Side-chain recognition between an antibody Fv and Tpen_0471

The target is Tpen_0471, a DNA-binding protein from Thermofilum pendens. The site is mostly helical and mixes aliphatic side chains with polar and charged ones.

Target sequence: MSYDEGGEELEEIKRRKLLEYQRALEAEKAKEEQKAREEAMRQEILRRILTPEARARLSNLKLVKPELVEALEIQLIQLAESRSVRVPIDDETLKQILARLYEAQRAREVKFRVSF

Starting Fv: VH: QVQLVESGGGVVRPGRSLRLSCAASGFFFRYYGMNWVRQAPGKGLEWVAYISFLSSEAYYRDSVKGRFTISRDDSKNTLYLQMNSLRTEDTAVYYCARQNLILLRGGALAYYMDVWGLGTTVTVSS VL: DIVMTQSPLSLSVTPGEPASISCRSSQSLEDSNGNSYLDWYLQKPGHSPQLLIYLASNRASGVPDRFSGSGSGTEYTLKISRVEAEDVGVYYCMQGLGAPQTFGQGTKLEIK

The two are predicted to dock like this:
Amino acid sequence: MSYDEGGEELEEIKRRKLLEYQRALEAEKAKEEQKAREEAMRQEILRRILTPEARARLSNLKLVKPELVEALEIQLIQLAESRSVRVPIDDETLKQILARLYEAQRAREVKFRVSF
Amino acid sequence: QVQLVESGGGVVRPGRSLRLSCAASGFFFRYYGMNWVRQAPGKGLEWVAYISFLSSEAYYRDSVKGRFTISRDDSKNTLYLQMNSLRTEDTAVYYCARQNLILLRGGALAYYMDVWGLGTTVTVSS
Amino acid sequence: DIVMTQSPLSLSVTPGEPASISCRSSQSLEDSNGNSYLDWYLQKPGHSPQLLIYLASNRASGVPDRFSGSGSGTEYTLKISRVEAEDVGVYYCMQGLGAPQTFGQGTKLEIK
Repeated sequence: MSYDEGGEELEEIKRRKLLEYQRALEAEKAKEEQKAREEAMRQEILRRILTPEARARLSNLKLVKPELVEALEIQLIQLAESRSVRVPIDDETLKQILARLYEAQRAREVKFRVSF
Repeated sequence: QVQLVESGGGVVRPGRSLRLSCAASGFFFRYYGMNWVRQAPGKGLEWVAYISFLSSEAYYRDSVKGRFTISRDDSKNTLYLQMNSLRTEDTAVYYCARQNLILLRGGALAYYMDVWGLGTTVTVSS
Repeated sequence: DIVMTQSPLSLSVTPGEPASISCRSSQSLEDSNGNSYLDWYLQKPGHSPQLLIYLASNRASGVPDRFSGSGSGTEYTLKISRVEAEDVGVYYCMQGLGAPQTFGQGTKLEIK
């Protein structure tokens, strides 16, 4: 092969790698945007199913334990959808749930039942 | 209304693969853990696999671990069971079931399988 | 694995009469707060399973008052105060305390 043909093949390889990198960046950006939209939808649902005081308690806890609170937010939506609790969920009910989660974690049984 | 509909069952020889699907509607699928439960002809119920909401953590009964893969696509409201290296003892009706949460007095939380699909039949025969 | 054992495995009941099904576990199904992680399911002929009782004694939505659950520790009972024709099917207990979840063998209820 001539030097010019080898140069053109090398440039095509470089161009393809750049395009692959750019597509990976676009895919990551799209994934982050989808996560933001899903979070916004979840917060809108919570605004309808929690009293303002209960929402404030969760917001404060989320600053310290964001992963625990995200799981709890979804659990509260499950409870509301199944009609297992009065809506809106008030602060007293939320405190009872939190107290039981804390007790269960200390008792080493939360992982089997709550996770599963 | 909440619905689960399985598909993808069929008749295959031992050692082959099948992929089961469970289409969900009428609820926020991404917010629920999901199970596969099977029932061999004339036999009782046997739990197979579970996948959690949020983190998509997967759990399996020992006899299918390494052969079956549970997965979910929340954008399509669909649960999957990839079944590889099928054996005659895997012959069963396969149900998907939604894991739901209930609040008891005093803040106790409990999970149970509240909604079940219609089932799809897998037959593995030589 | 937690082994769940049902008895009887089969029973025939005259309509209007009571029925009782027992379920025993190989270990306690209670957590440290006294909750019993034992559920009952009914599979009617030609249908998928449906939840009847959760946490030993709580009736699921839409389940008639004639169904009741009781028990603690390792021994649990499902009672039907007055069996009706629609109650025919196979009853399963299931434990949800330990992974993996496990079912009893089933109890087939028939009408005489």

All structures and effects on binding are computed, not measured. Numbering runs sequentially along each chain; binder residues are marked VH or VL, and unmarked residues are the target's. At the start, VH CDR1 and CDR2 gather around I74, while VH CDR3 reaches across Q78 and L79 toward I97.

1. The first mutant changes I to V at VH position 102, which rests against S84. The edit raises predicted affinity, and the mutant becomes the current lead. Valine keeps the S84 contact, and VH Y111 gains a hydrogen bond to Q78. A smaller side chain may let the loop settle better.

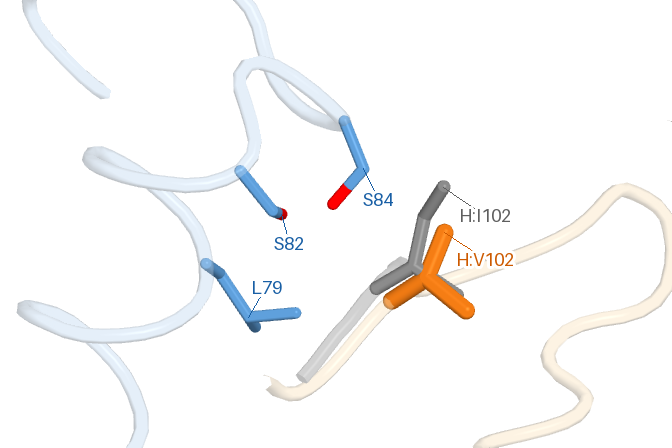
VH I to V at position 102 beside L79, S82 and S84, with the old side chain gray, the new one orange and target residues blue. Throughout, dashed lines are the polar contacts of just the one model drawn; the text follows the consensus of the predictions, so the two can differ.

2. The edits are F to M at VH position 28, which touches M41 and I45, and N to L at VH position 100, which grazes Q78, E81 and S82. Modelled affinity increases slightly, and both are kept. Methionine retains the ring's partners, while leucine lies more fully against its three neighbors. That closer fit may help, though neither edit is tested alone.

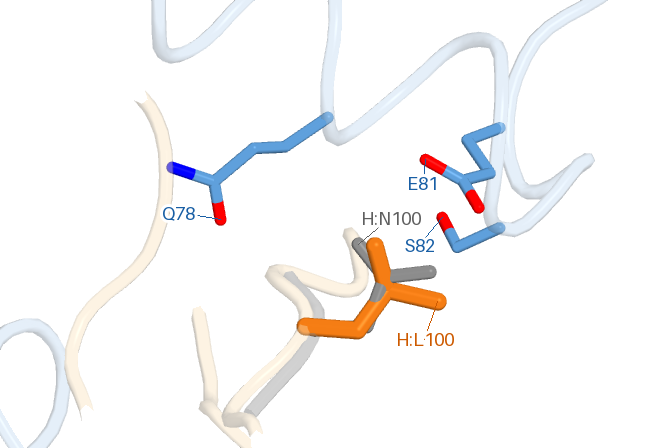
VH N to L at position 100, with Q78, E81 and S82.

3. This mutant pairs F to L at VH position 53, against I74 and Q75, with V to Y at VH position 102, in faint contact with L79, S82 and S84. Predicted binding is probably weaker than in the current lead, which stands. Tyrosine meets both serines, but leucine loses Q75, the pose shifts and VH Y31 leaves R42 and I77. Either change in size could disturb the fit.

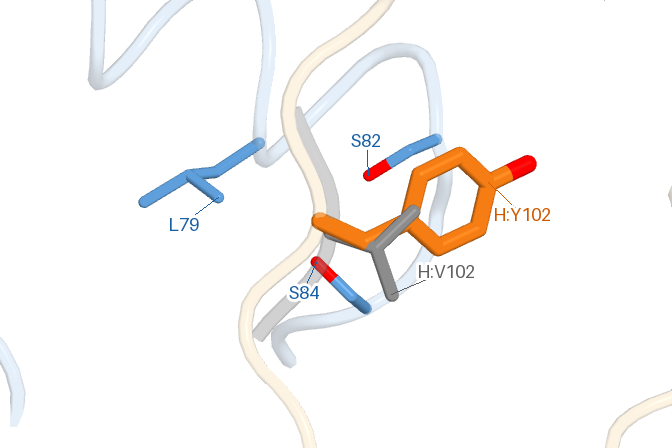
VH V to Y at position 102, with L79, S82 and S84.

4. Three VH edits come together: R to S at position 30, salt-bridged to E38; Y to F at position 31, touching R42, I74 and I77; and L to M at position 103, against V85. Computed affinity improves slightly, and all three carry forward. Serine hydrogen-bonds to E38, phenylalanine keeps the packing but loses a hydrogen bond to R42, and methionine reaches L79 and I97. Better nonpolar contact plausibly outweighs the lost polar interactions.

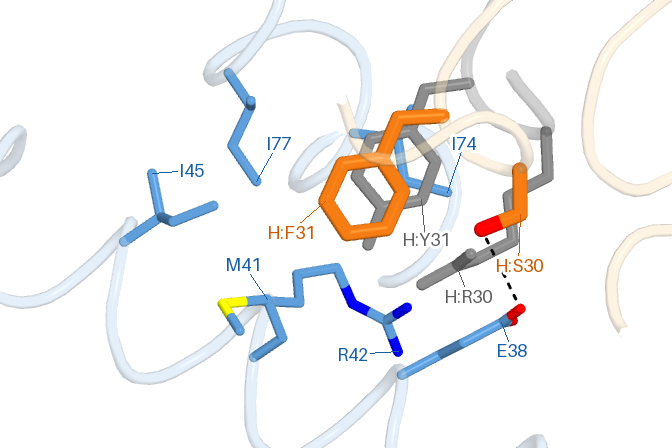
VH Y to F at position 31 and R to S at position 30, with E38, R42, I74 and I77.

5. The edit is G to D at VH position 107, which brushes R100. It appears to leave predicted binding about the same and is not kept. Aspartate lies against R100 and makes a backbone hydrogen bond, but contacts with S84, V114 and F116 are lost elsewhere, perhaps cancelling the gain.

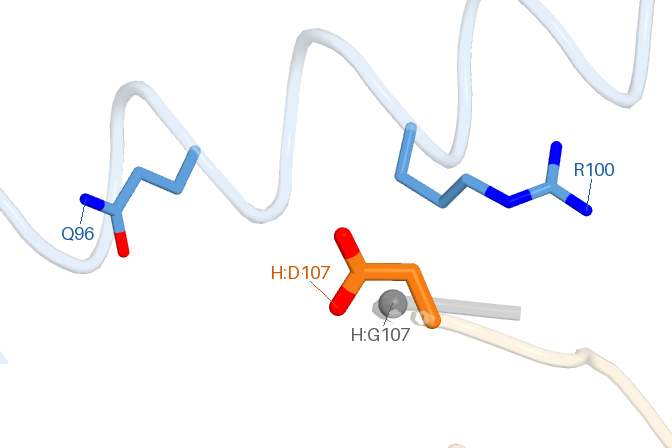
VH G to D at position 107, with Q96 and R100.

6. Next is F to Y at VH position 31, whose ring sits among R42, I74 and I77. The computed verdict is detrimental, so phenylalanine stays. Tyrosine keeps the same partners, but VH S30 loses its bond to E38 and VH M103 leaves L79. The hydroxyl may be awkward to accommodate, although the ring's own contacts do not explain the loss.

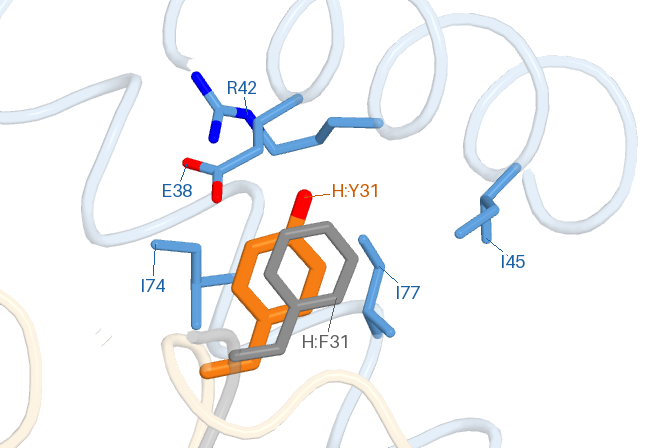
VH F to Y at position 31, with R42, I45, I74 and I77.

7. This mutant combines S to R at VH position 30, hydrogen-bonded to E38, with Q to L at VL position 101, against F116. The pair probably lowers predicted affinity and is dropped. The E38 salt bridge returns and leucine still meets F116, but VH M103 loses L79 and I97. The salt bridge may not repay that lost packing.

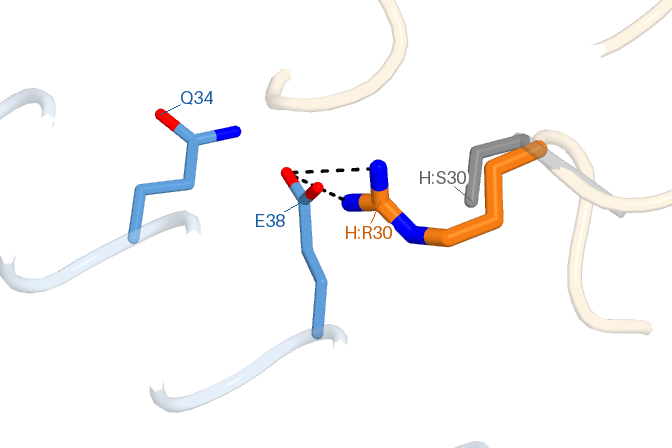
VH S to R at position 30, with Q34 and E38.

8. The edits are A to Y at VH position 108, which has no stable partner, and Y to I at VH position 111, against V114. Modelled affinity is roughly maintained, and the current lead stands. The new tyrosine touches R100 and R113, isoleucine keeps V114, and VL D31 forms a salt bridge with R113. Why these additions bring no benefit is unclear.

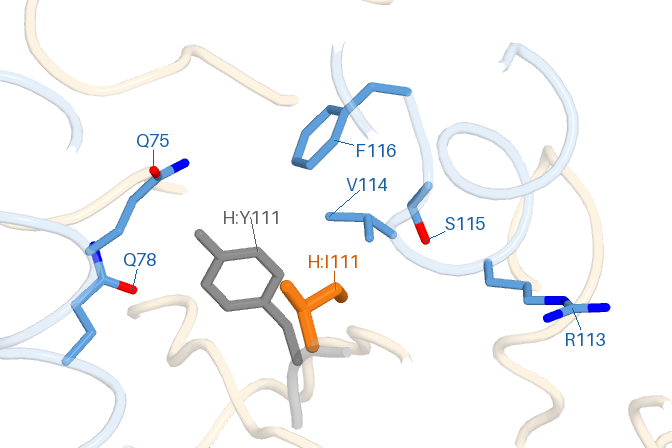
VH Y to I at position 111, with R113, V114, S115 and F116.

9. The edit is L to K at VH position 100, which lies along Q78, E81 and S82. Predicted binding is far weaker than in the current lead, so leucine stays. Lysine touches only S82, and VH R98 loses its salt bridge with E81. Despite the nearby acid, the added charge seems to cost packing and disrupt an existing ion pair.

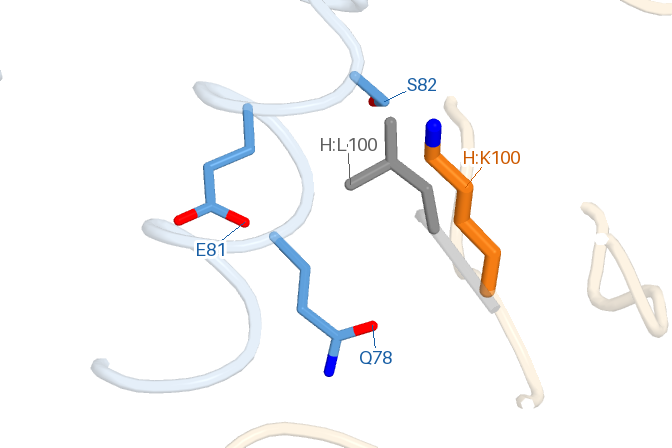
VH L to K at position 100, with Q78, E81 and S82.

10. This mutant changes Y to S at VH position 32, against Q78, and F to W at VH position 53, against I74. Computed affinity declines sharply, and neither is kept. Serine scarcely reaches Q78, tryptophan adds F112, and in the shifted pose VH L54 leaves E70 and A71. The lost ring, the added bulk or both may be responsible.

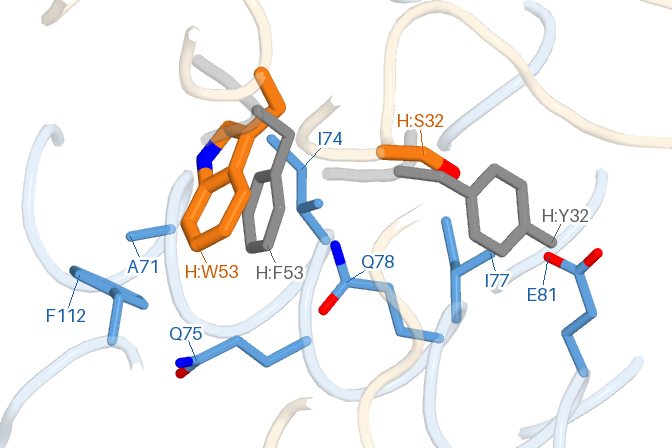
VH F to W at position 53 and Y to S at position 32, with I74, Q78, E81 and F112.

11. F to E at VH position 31, among R42, I74 and I77, comes with Y to Q at VL position 37 and G to F at VL position 96, neither in lasting contact with the target. The combination appears to impair predicted binding severely and is discarded. No reliable bound arrangement emerges, so new contacts cannot be read. A carboxylate beside two isoleucines is a plausible cause, but the VL edits may contribute.

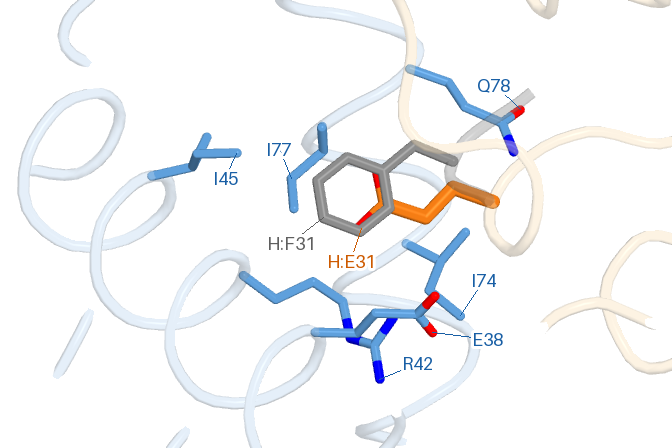
VH F to E at position 31, with R42, I45, I74 and I77.

12. The edit is L to N at VH position 54, which covers E70, A71 and I74. The computed effect is inconsequential, and leucine is retained. Asparagine finds no steady partner, but the pose adjusts so that VH F53 meets A71 and VH Y59 meets V114, possibly in compensation.

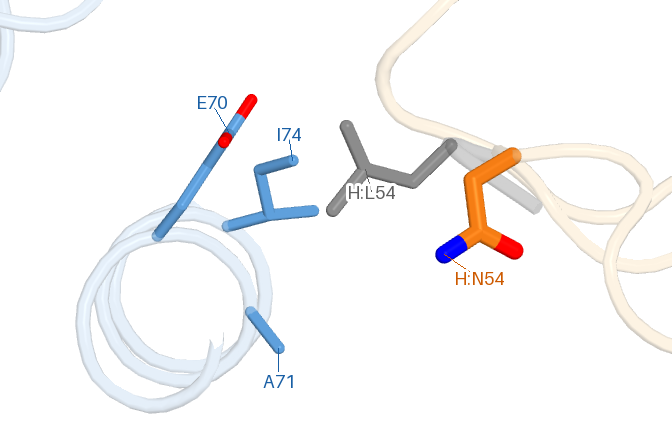
VH L to N at position 54, with E70, A71 and I74.

13. The edits are F to Y at VH position 53, against I74, and G to I at VL position 96, which lacks a steady contact. Together they raise predicted affinity, and the mutant becomes the current lead. Tyrosine keeps I74 and hydrogen-bonds to Q75, while isoleucine only skims K111. The new bond is an attractive explanation, though the edits are not separated.

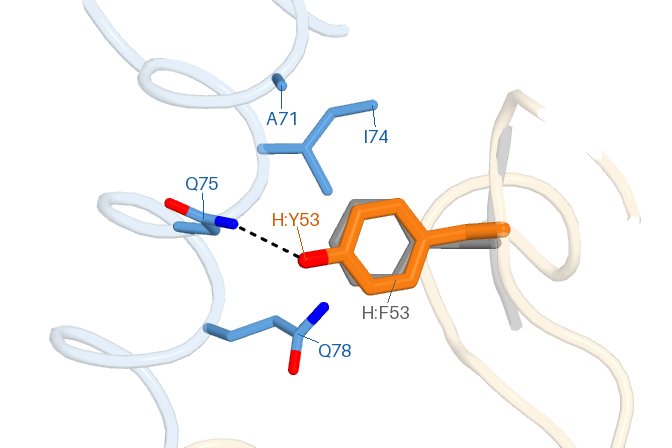
VH F to Y at position 53, with A71, I74, Q75 and Q78.

14. This mutant changes R to N at VH position 98, salt-bridged to E81, and Y to M at VH position 111, against F112 and F116. Modelled affinity decreases greatly, and the current lead stands. Asparagine makes no lasting contact, methionine moves to R108, and the shifted pose costs VH CDR1 contacts with E38, M41 and Q78. Losing the ion pair, the aromatic packing or both probably unseats the Fv.

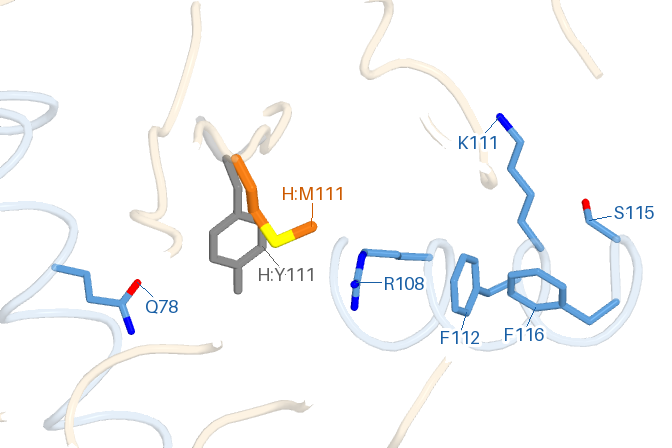
VH Y to M at position 111, with R108, F112 and F116.

The best design is mutant 13, predicted to bind far better than the starting Fv. It carries the new residues VH M28, VH S30, VH F31, VH Y53, VH L100, VH V102, VH M103 and VL I96.

Final sequence: VH: QVQLVESGGGVVRPGRSLRLSCAASGFMFSFYGMNWVRQAPGKGLEWVAYISYLSSEAYYRDSVKGRFTISRDDSKNTLYLQMNSLRTEDTAVYYCARQLLVMLRGGALAYYMDVWGLGTTVTVSS VL: DIVMTQSPLSLSVTPGEPASISCRSSQSLEDSNGNSYLDWYLQKPGHSPQLLIYLASNRASGVPDRFSGSGSGTEYTLKISRVEAEDVGVYYCMQILGAPQTFGQGTKLEIK

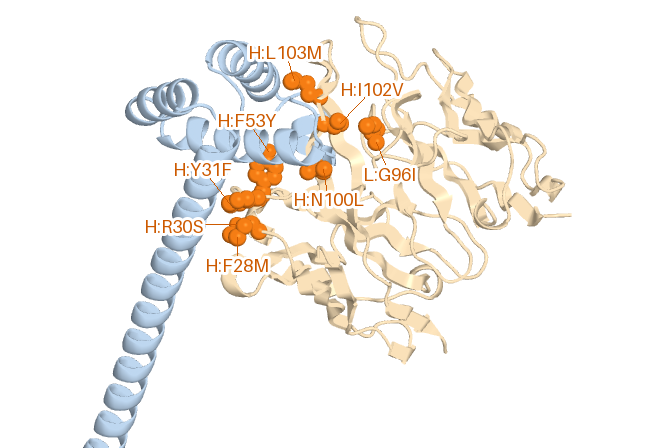
The final complex, with the target pale blue, the binder pale orange and side chains that differ from the start as orange spheres.

The predictions favor a binder that covers the helix from I74 to S82 with nonpolar side chains and a few well-placed polar groups. The clearest preferences are phenylalanine over tyrosine at VH position 31, against R42, I74 and I77, and leucine over lysine at VH position 100, along Q78, E81 and S82. Combined edits give more tentative support to VH Y53 bonding to Q75, VH M103 reaching L79 and I97, VH R98 pairing with E81, and an aromatic VH Y32 on Q78. Compact valine suits VH position 102, while VH positions 54, 107 and 108 tolerate the edits tried.

The predictions argue against charge at VH position 100 and, less certainly, at VH position 31, and against the bulkiest rings tried at VH positions 53 and 102. Extra contacts with R100 or R113 bring no clear predicted gain, so the fit along the central helix comes first.